Scientist: A methionine on one helix of the target sits ringed by binder side chains. The target is the low molecular weight protein-tyrosine-phosphatase YwlE from Peptoniphilus, and its partner is a 91-residue minibinder.

Target sequence: MKVLYICTGNTCRSPMAKLLAEVEADKKGIALSARSRGMAAHEGDALSMGALKVLAEEGIDGSFHRAKTVTDEDIEWADVIYAMTHTMAENLKRGWPQAADKIRPFAEIDIVDPFGGSLEIYRRAKDRIKETIEENMKGEAE

Starting binder: MKYYALAMIEVDPKNGEQRLSPIFFSPAGLSEKEFEKARKKAEKKAKEIGKKKGKKKKPYGVEEIPDELFLELENDEDFKKKFNAILIDLD

Structure prediction before any mutation:
């Protein structure tokens, strides 16, 4: 299954979601191909320091991530598109109405943008993302 | 008070893969001259590390982080080891 995670800058929430989803899928023996992108990324940006740190606490090396803005090819590639907020999901549907049926908000309650915050805010966002990934993978039982 | 995280990019010559290493920390609120001195120290140290590892280092960017995050990173020996995190001495 090809999954696309989208946030604004592609330096916090969406790369955390992608990398955590890859780990969870591997644990469960689920075939996953994941990408993360930004609605308005500064191309080539690394993860924020908080994202890098909380992923390291999970045993994940985020140092290879480079931010990218979403393209038409990414939208076409994906089977499911998770936007990190409800507003982002609606904006994506307006930009790609032909893909609206595969565009969804990532979580029922939006995950707070941790950028510029404390490590605790980053940890809370990471924990919410992990829980949401596990929930979303259970729902994939069709 | 806040800190700057000055990140470098390490390039693997075999496959061109890029990763964030090393990371240097400097107190925020520096004058322009003090910041340039800190940045030059970071670049010099990154070049020394790159020569030892046979990898190219180049500046990537700067992130301003709150004190609470800096203290957590500075007190995390595993993080510092993994990402070559170094506090720059400003003299």
């Amino acid at each position: 299954m090809k999954v696309l995670y989208i946030c604004t800058g592609n330096t916090c929430r969406s790369p955390m979601a992608k990398l955590l989803a890859e780990v969870e899928a591997d644990k469960k023996g689920i075939a996953l191909s994941a990408r993360s992108r930004g609605m308005a990324a500064h191309e080539g940006d690394a993860l924020s320091m908080g994202a890098l740190k909380v992923l390291a606490e999970e045993g994940i090396d985020g140092s290879f991530h480079r931010a990218k803005t979403v393209t038409d090819e990414d939208i076409e590639w994906a089977d499911v598109i998770y936007a990190m907020t409800h507003t982002m999901a609606e904006n994506l549907k307006r930009g790609w109405p032909q893909a609206a049926d595969k565009i969804r908000p990532f979580a029922e309650i939006d995950i707070v943008d941790p950028f510029g915050g404390s490590l605790e805010i980053y940890r809370r966002a990471k924990d919410r993302i992990k829980e949401t990934i596990e929930e979303n993978m259970k729902g994939e039982a069709e | 008070m806040k800190y700057y995280a000055l990140a470098m990019i390490e390039v693997d010559p075999k496959n061109g893969e890029q990763r964030l290493s090393p990371i240097f920390f400097s107190p925020a609120g520096l004058s322009e001259k003090e910041f340039e001195k800190a940045r030059k120290k970071a670049e010099k140290k990154a070049k020394e590390i790159g020569k030892k590892k046979g990898k190219k280092k180049k500046p990537y960017g700067v992130e301003e982080i709150p004190d609470e995050l800096f203290l957590e990173l500075e007190n995390d020996e595993d993080f510092k080891k993994k990402f070559n995190a170094i506090l720059i001495d400003l003299d």

Colleague: That is target M49, surrounded by the binder's A5, I23, E63, I65, L69 and L73. All structures and binding effects here are computed, not measured. We compare each candidate with the reference, the best design so far.

Scientist: Should Y60S with E72A be considered a gain-of-binding candidate?

Colleague: No, predicted binding falls sharply. In the reference, binder Y60 on strand 3 lies against target loop residues G44, D45 and A46, hydrogen-bonding to the last two, while binder E72 meets target L119. Shorter side chains may give up that support, but the candidate has no reliable placement to inspect.

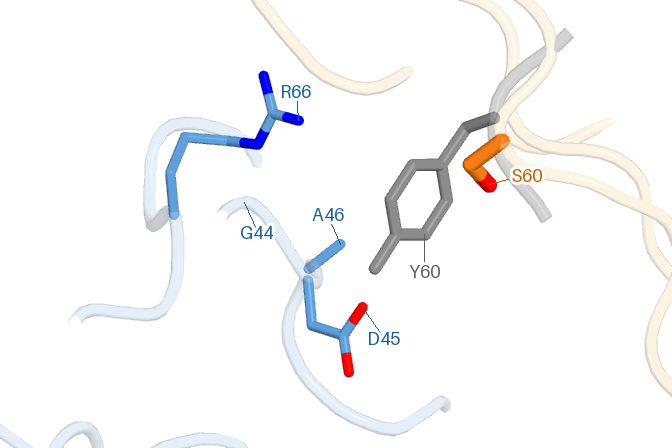
Y60S overlaid on the reference near target G44, D45, A46 and R66, with the old side chain gray, the new orange and target residues blue. Here and below, any dashes link polar atoms that lie close in one sampled model; the discussion ignores those that don't recur across predictions.

Scientist: Would Y60L alone be expected to raise or lower binding?

Colleague: Lower it greatly, most likely. Leucine lacks the ring and hydroxyl that tyrosine offers the target loop, which may matter in this setting. No dependable complex emerges.

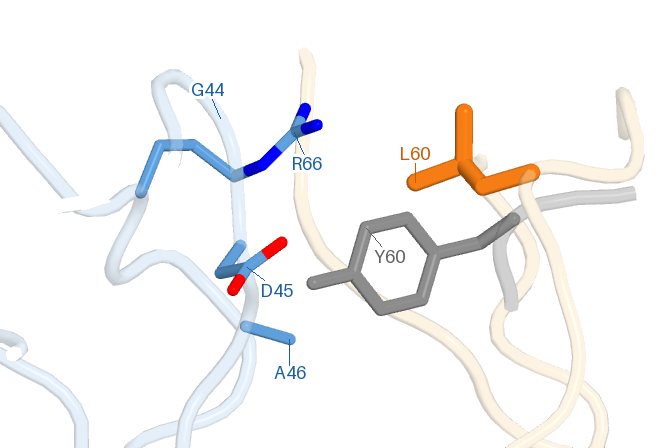
Y60L overlaid on the reference near target G44, D45, A46 and R66.

Scientist: Suppose A5G and L20V are introduced. What happens?

Colleague: Predicted binding weakens severely, leaving the docking uncertain. Binder A5 on strand 1 touches target M49, and binder L20 on strand 2 fits against target A46, L52 and S63. Both substitutions remove carbon and could leave gaps.

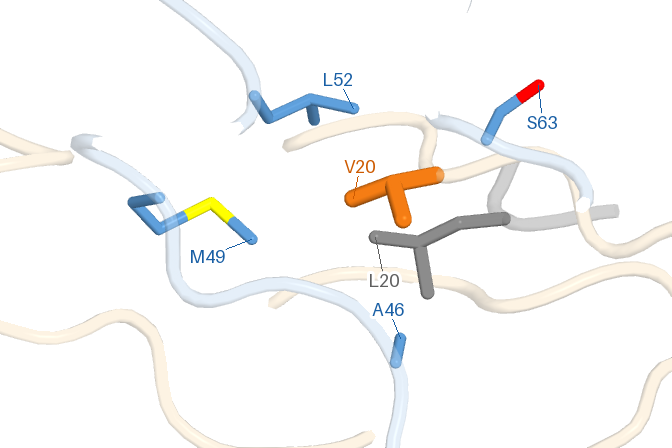
L20V overlaid on the reference near target A46, M49, L52 and S63.

Scientist: Which direction does binding move with E17F and E63W?

Colleague: Steeply downward in the prediction, with no trustworthy arrangement. Binder E17 rests on target F64, while binder E63 on strand 3 hydrogen-bonds to the backbone of target M49. Tryptophan cannot accept that bond, though either substitution could be responsible.

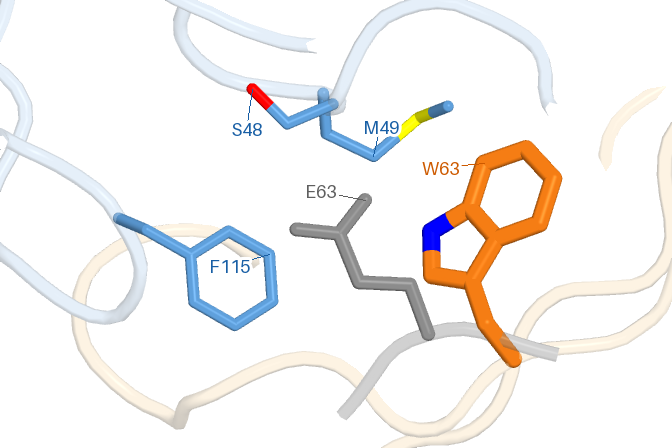
E63W overlaid on the reference near target S48, M49 and F115.

Scientist: Consider Q18E. Does it raise, lower or preserve binding?

Colleague: It raises predicted binding, and this becomes the reference. On strand 2, a hydrogen bond to target R66 becomes a salt bridge, so charge pairing plausibly helps. Binder K82 also gains a salt bridge with target D61, while binder R19 loses its contact with target S63 and binder L20 its backbone bond to that serine.

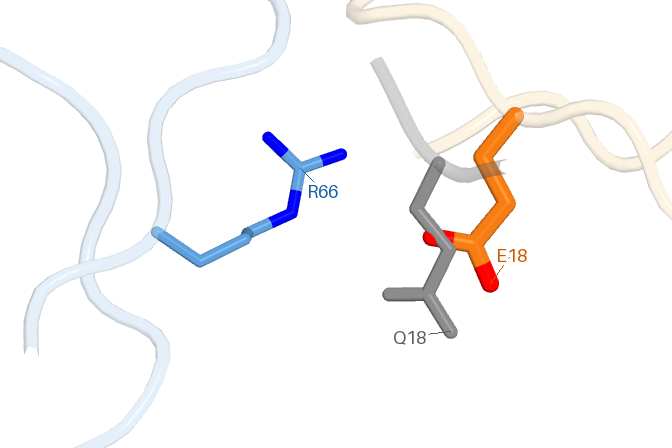
Q18E beside target R66.

Scientist: What's the binding outcome of E18V with F79K?

Colleague: A large predicted reduction, without a settled pose. Valine cannot keep the salt bridge to target R66. Binder F79 on helix 3 grazes target M49, L52 and K53, where lysine might be unwelcome beside two nonpolar side chains and a positive one.

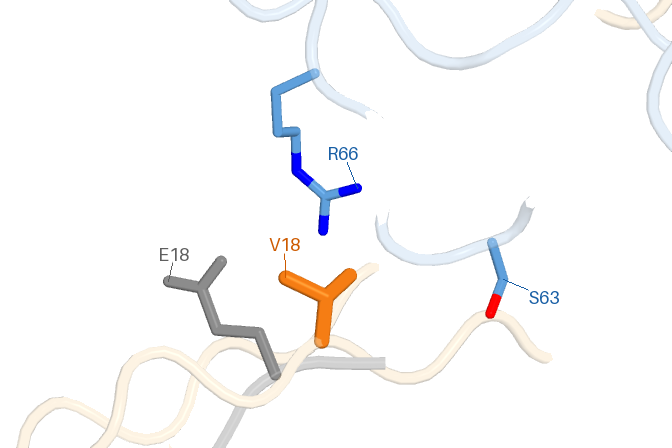
E18V overlaid on the reference near target S63 and R66.

Scientist: Do Y60V, E63A and L73F together count as a gain?

Colleague: No, the candidate is predicted to lose binding. Binder V60 only brushes the loop where tyrosine makes hydrogen bonds, and binder A63 loses hold of target S48, M49 and F115. Binder F73 still meets target M49 and K53, but binder I23 and I65 leave the methionine. These losses seem to outweigh new packing elsewhere.

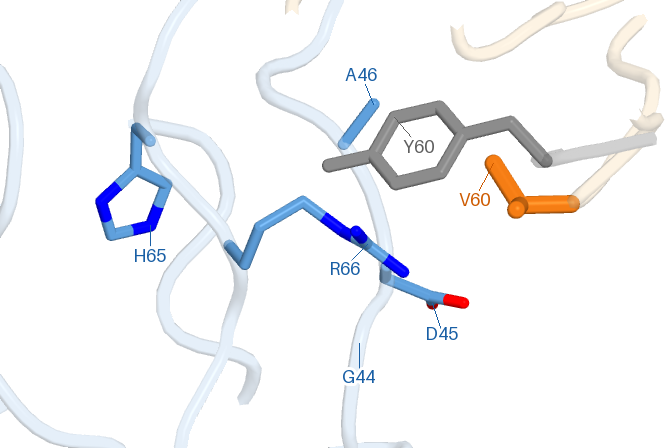
Y60V beside target G44, D45, A46, H65 and R66.

Scientist: Relative to the reference, would K82R with F83H raise or lower binding?

Colleague: Lower it drastically, by the prediction. On helix 3, binder K82 pairs with target D61, and binder F83 covers target L52 and S63. Arginine keeps the charge, so the more polar histidine is my suspect, but the new contacts are unresolved.

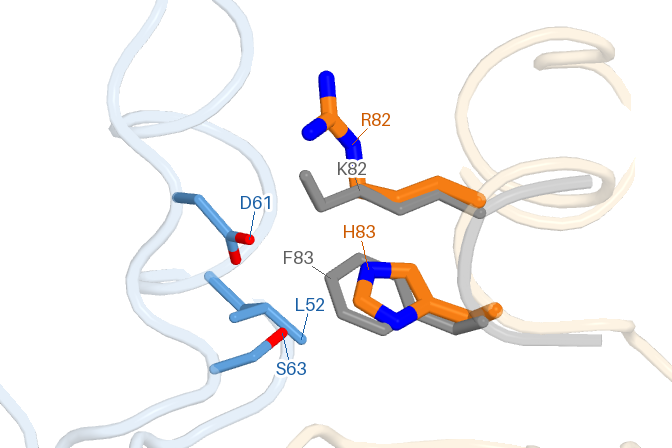
F83H and K82R near target L52, D61 and S63.

Scientist: Suppose the binder takes I9L, E63H and E72P. What follows?

Colleague: Much weaker expected binding, with no clear docking. Binder I9 only skims target R66. Histidine may lose glutamate's bond to the target M49 backbone, and proline may distort helix 2 where it meets target L119. The effects cannot be separated.

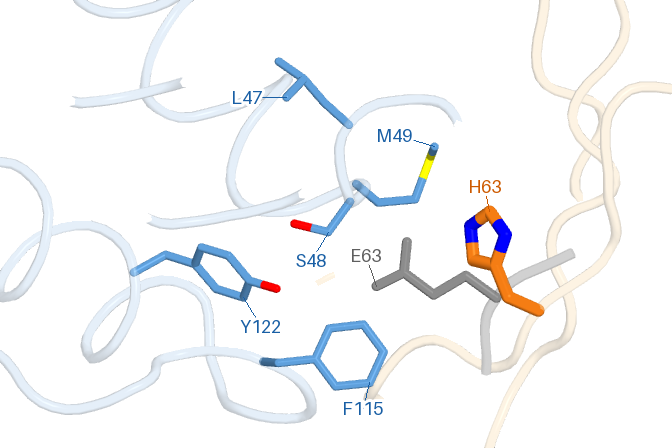
E63H overlaid on the reference near target L47, S48, M49, F115 and Y122.

Scientist: Which way does binding go with L73K and D76E?

Colleague: Far downward, as modelled, and the placement is doubtful. Binder L73 on helix 2 lies against target M49 and K53, and binder D76 in the next loop forms a salt bridge with that lysine. An added positive charge could repel it, and a longer acid could misalign the pair.

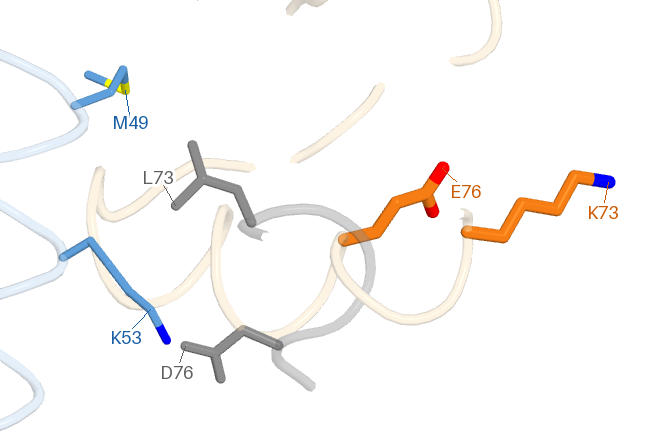
L73K and D76E overlaid on the reference near target M49 and K53.

Scientist: Consider F83I. Is binding raised, lowered or preserved?

Colleague: Lowered, in the prediction. Isoleucine keeps target L52 but no longer reaches target S63, and contacts with target A46, F115 and G117 lapse elsewhere. Binder R19 and L20 gain hydrogen bonds to target S63, apparently too little to replace the ring's broad surface.

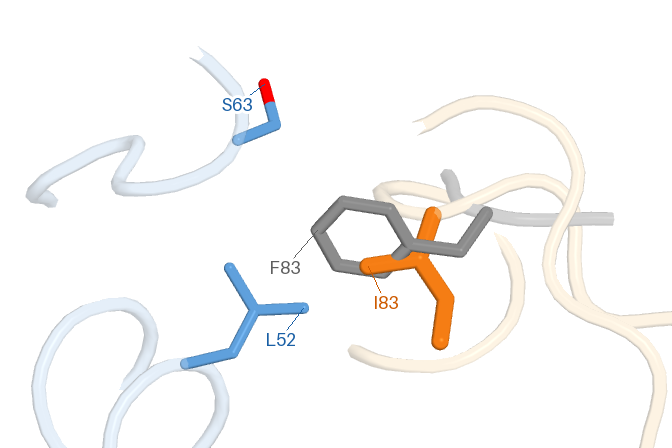
F83I beside target L52 and S63.

Scientist: What's the outcome of I23T, I65L and L73Y?

Colleague: A steep reduction in computed binding. All three original side chains touch target M49. Adding hydroxyls and changing shapes at once may spoil its nonpolar enclosure, although no credible complex shows how.

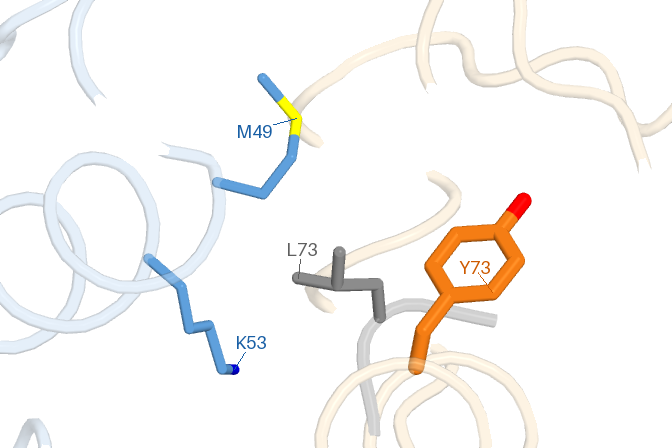
L73Y overlaid on the reference near target M49 and K53.

Scientist: Is E18Q with F79A and F83V a gain-of-binding candidate?

Colleague: No, it loses heavily in the prediction and finds no definite pose. Glutamine gives up the charge facing target R66, and both helix 3 rings near target L52 are gone. The starting design docks with glutamine, so I suspect the missing rings contribute.

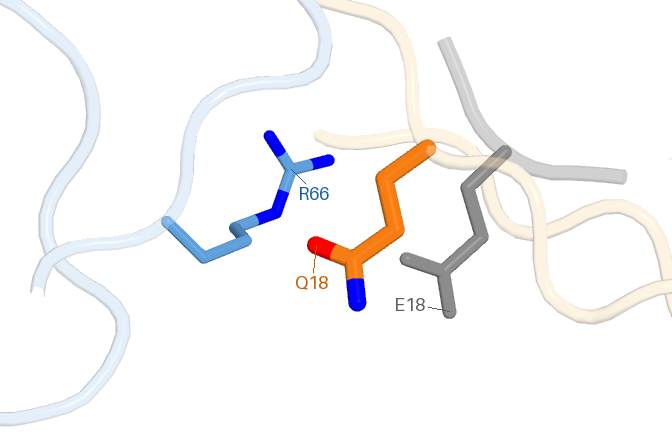
E18Q overlaid on the reference near target R66.

Scientist: Would P13K, Y60L and L73M be expected to raise or lower binding?

Colleague: Raise it, the prediction says, making this the reference. Binder loop position 13 has no lasting contact before or after. Binder L60 only grazes the target loop, while binder M73 keeps target M49 and K53, perhaps fitting them more flexibly. Binder I9, R19 and L20 gain packing against target R66, S63 and M49 respectively, while binder I23 leaves the methionine and binder K82 loses its salt bridge. Since Y60L alone fares badly in the starting design, context seems to matter, but the contacts don't identify what compensates.

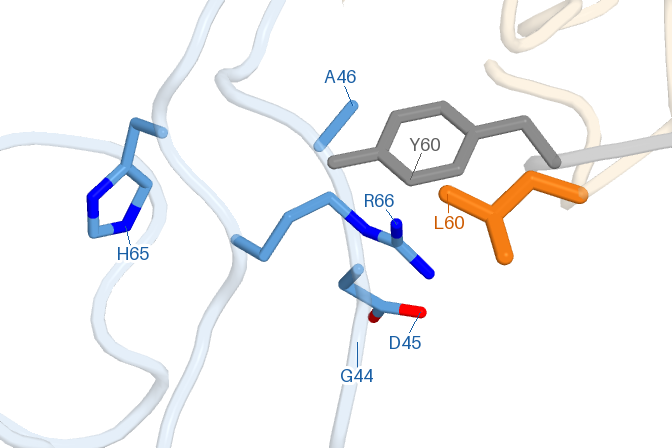
Y60L beside target G44, D45, A46, H65 and R66.

Scientist: Suppose R19M, L20F and K82D go in. What happens?

Colleague: Binding is expected to weaken greatly, with no reliable fit. Binder R19 now forms a salt bridge with target D61, which binder K82 also touches. Removing both positive charges and adding an acid could repel it. Phenylalanine may also crowd leucine's place among target A46, M49, L52 and S63.

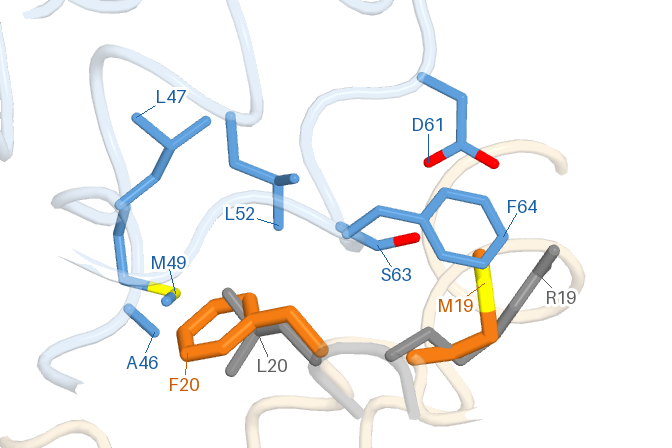
L20F and R19M overlaid on the reference near target A46, L47, M49, L52, D61, S63 and F64.

Scientist: Which direction does binding move with I9L and P22I?

Colleague: Strongly upward in the prediction, so both enter the reference. Binder I22 touches target M49 as proline does, while binder L9 eases away from target R66. Binder L60 gains a backbone hydrogen bond with target A46, although binder E18 loses its salt bridge and binder R19 leaves target S63 and F64. Replacing proline restores a backbone NH and might settle strand 2, but neither substitution is isolated.

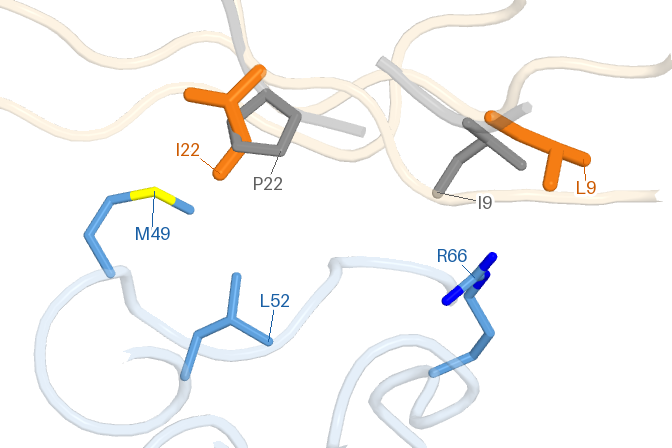
P22I and I9L near target M49, L52 and R66.

Scientist: Consider D78K. Does it raise, lower or preserve binding?

Colleague: It roughly preserves predicted binding, and the reference stays. Neither side chain at this helix 3 position steadily touches the target, which probably explains the tolerated charge reversal.

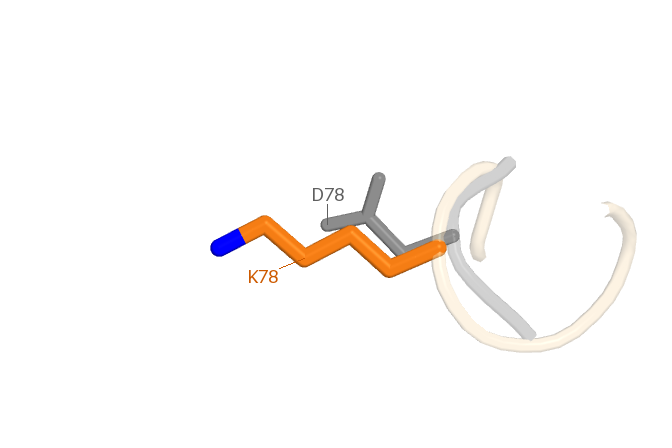
D78K, with no target residue close enough to draw.

Scientist: Which design comes out best, and what does this target want?

Colleague: The one carrying I9L, P13K, Q18E, P22I, Y60L and L73M, predicted to bind far better than the start, with a confidently modelled interface.

Final binder: MKYYALAMLEVDKKNGEERLSIIFFSPAGLSEKEFEKARKKAEKKAKEIGKKKGKKKKPLGVEEIPDELFLEMENDEDFKKKFNAILIDLD

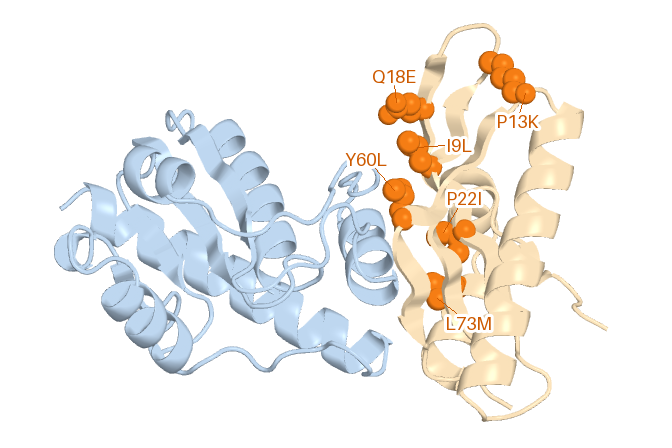
The final complex, with the target pale blue, the binder pale orange and side chains that differ from the start as orange spheres.

Colleague: The predictions favor a nonpolar enclosure for target M49, built from binder A5, I22, I65 and M73, with binder E63 accepting a hydrogen bond from its backbone. Target L52 suits leucine at binder position 20 and phenylalanines at 79 and 83, with the most direct evidence at 83. Binder P66, L69 and E72 cover the patch around target G116 and L119.

At the rim, they favor complementary charges: binder D76 against target K53, and binder K82 against target D61. An acid at binder position 18 helps when introduced, though its salt bridge does not persist. Binder position 60 holds target A46, with leucine serving only in some sequence contexts.

They disfavor replacing binder E63, resizing binder L20, shrinking the helix 3 rings, and putting polar groups into the methionine's enclosure. Most of those warnings come from combined substitutions, so they apply more firmly to the combinations than to any single residue.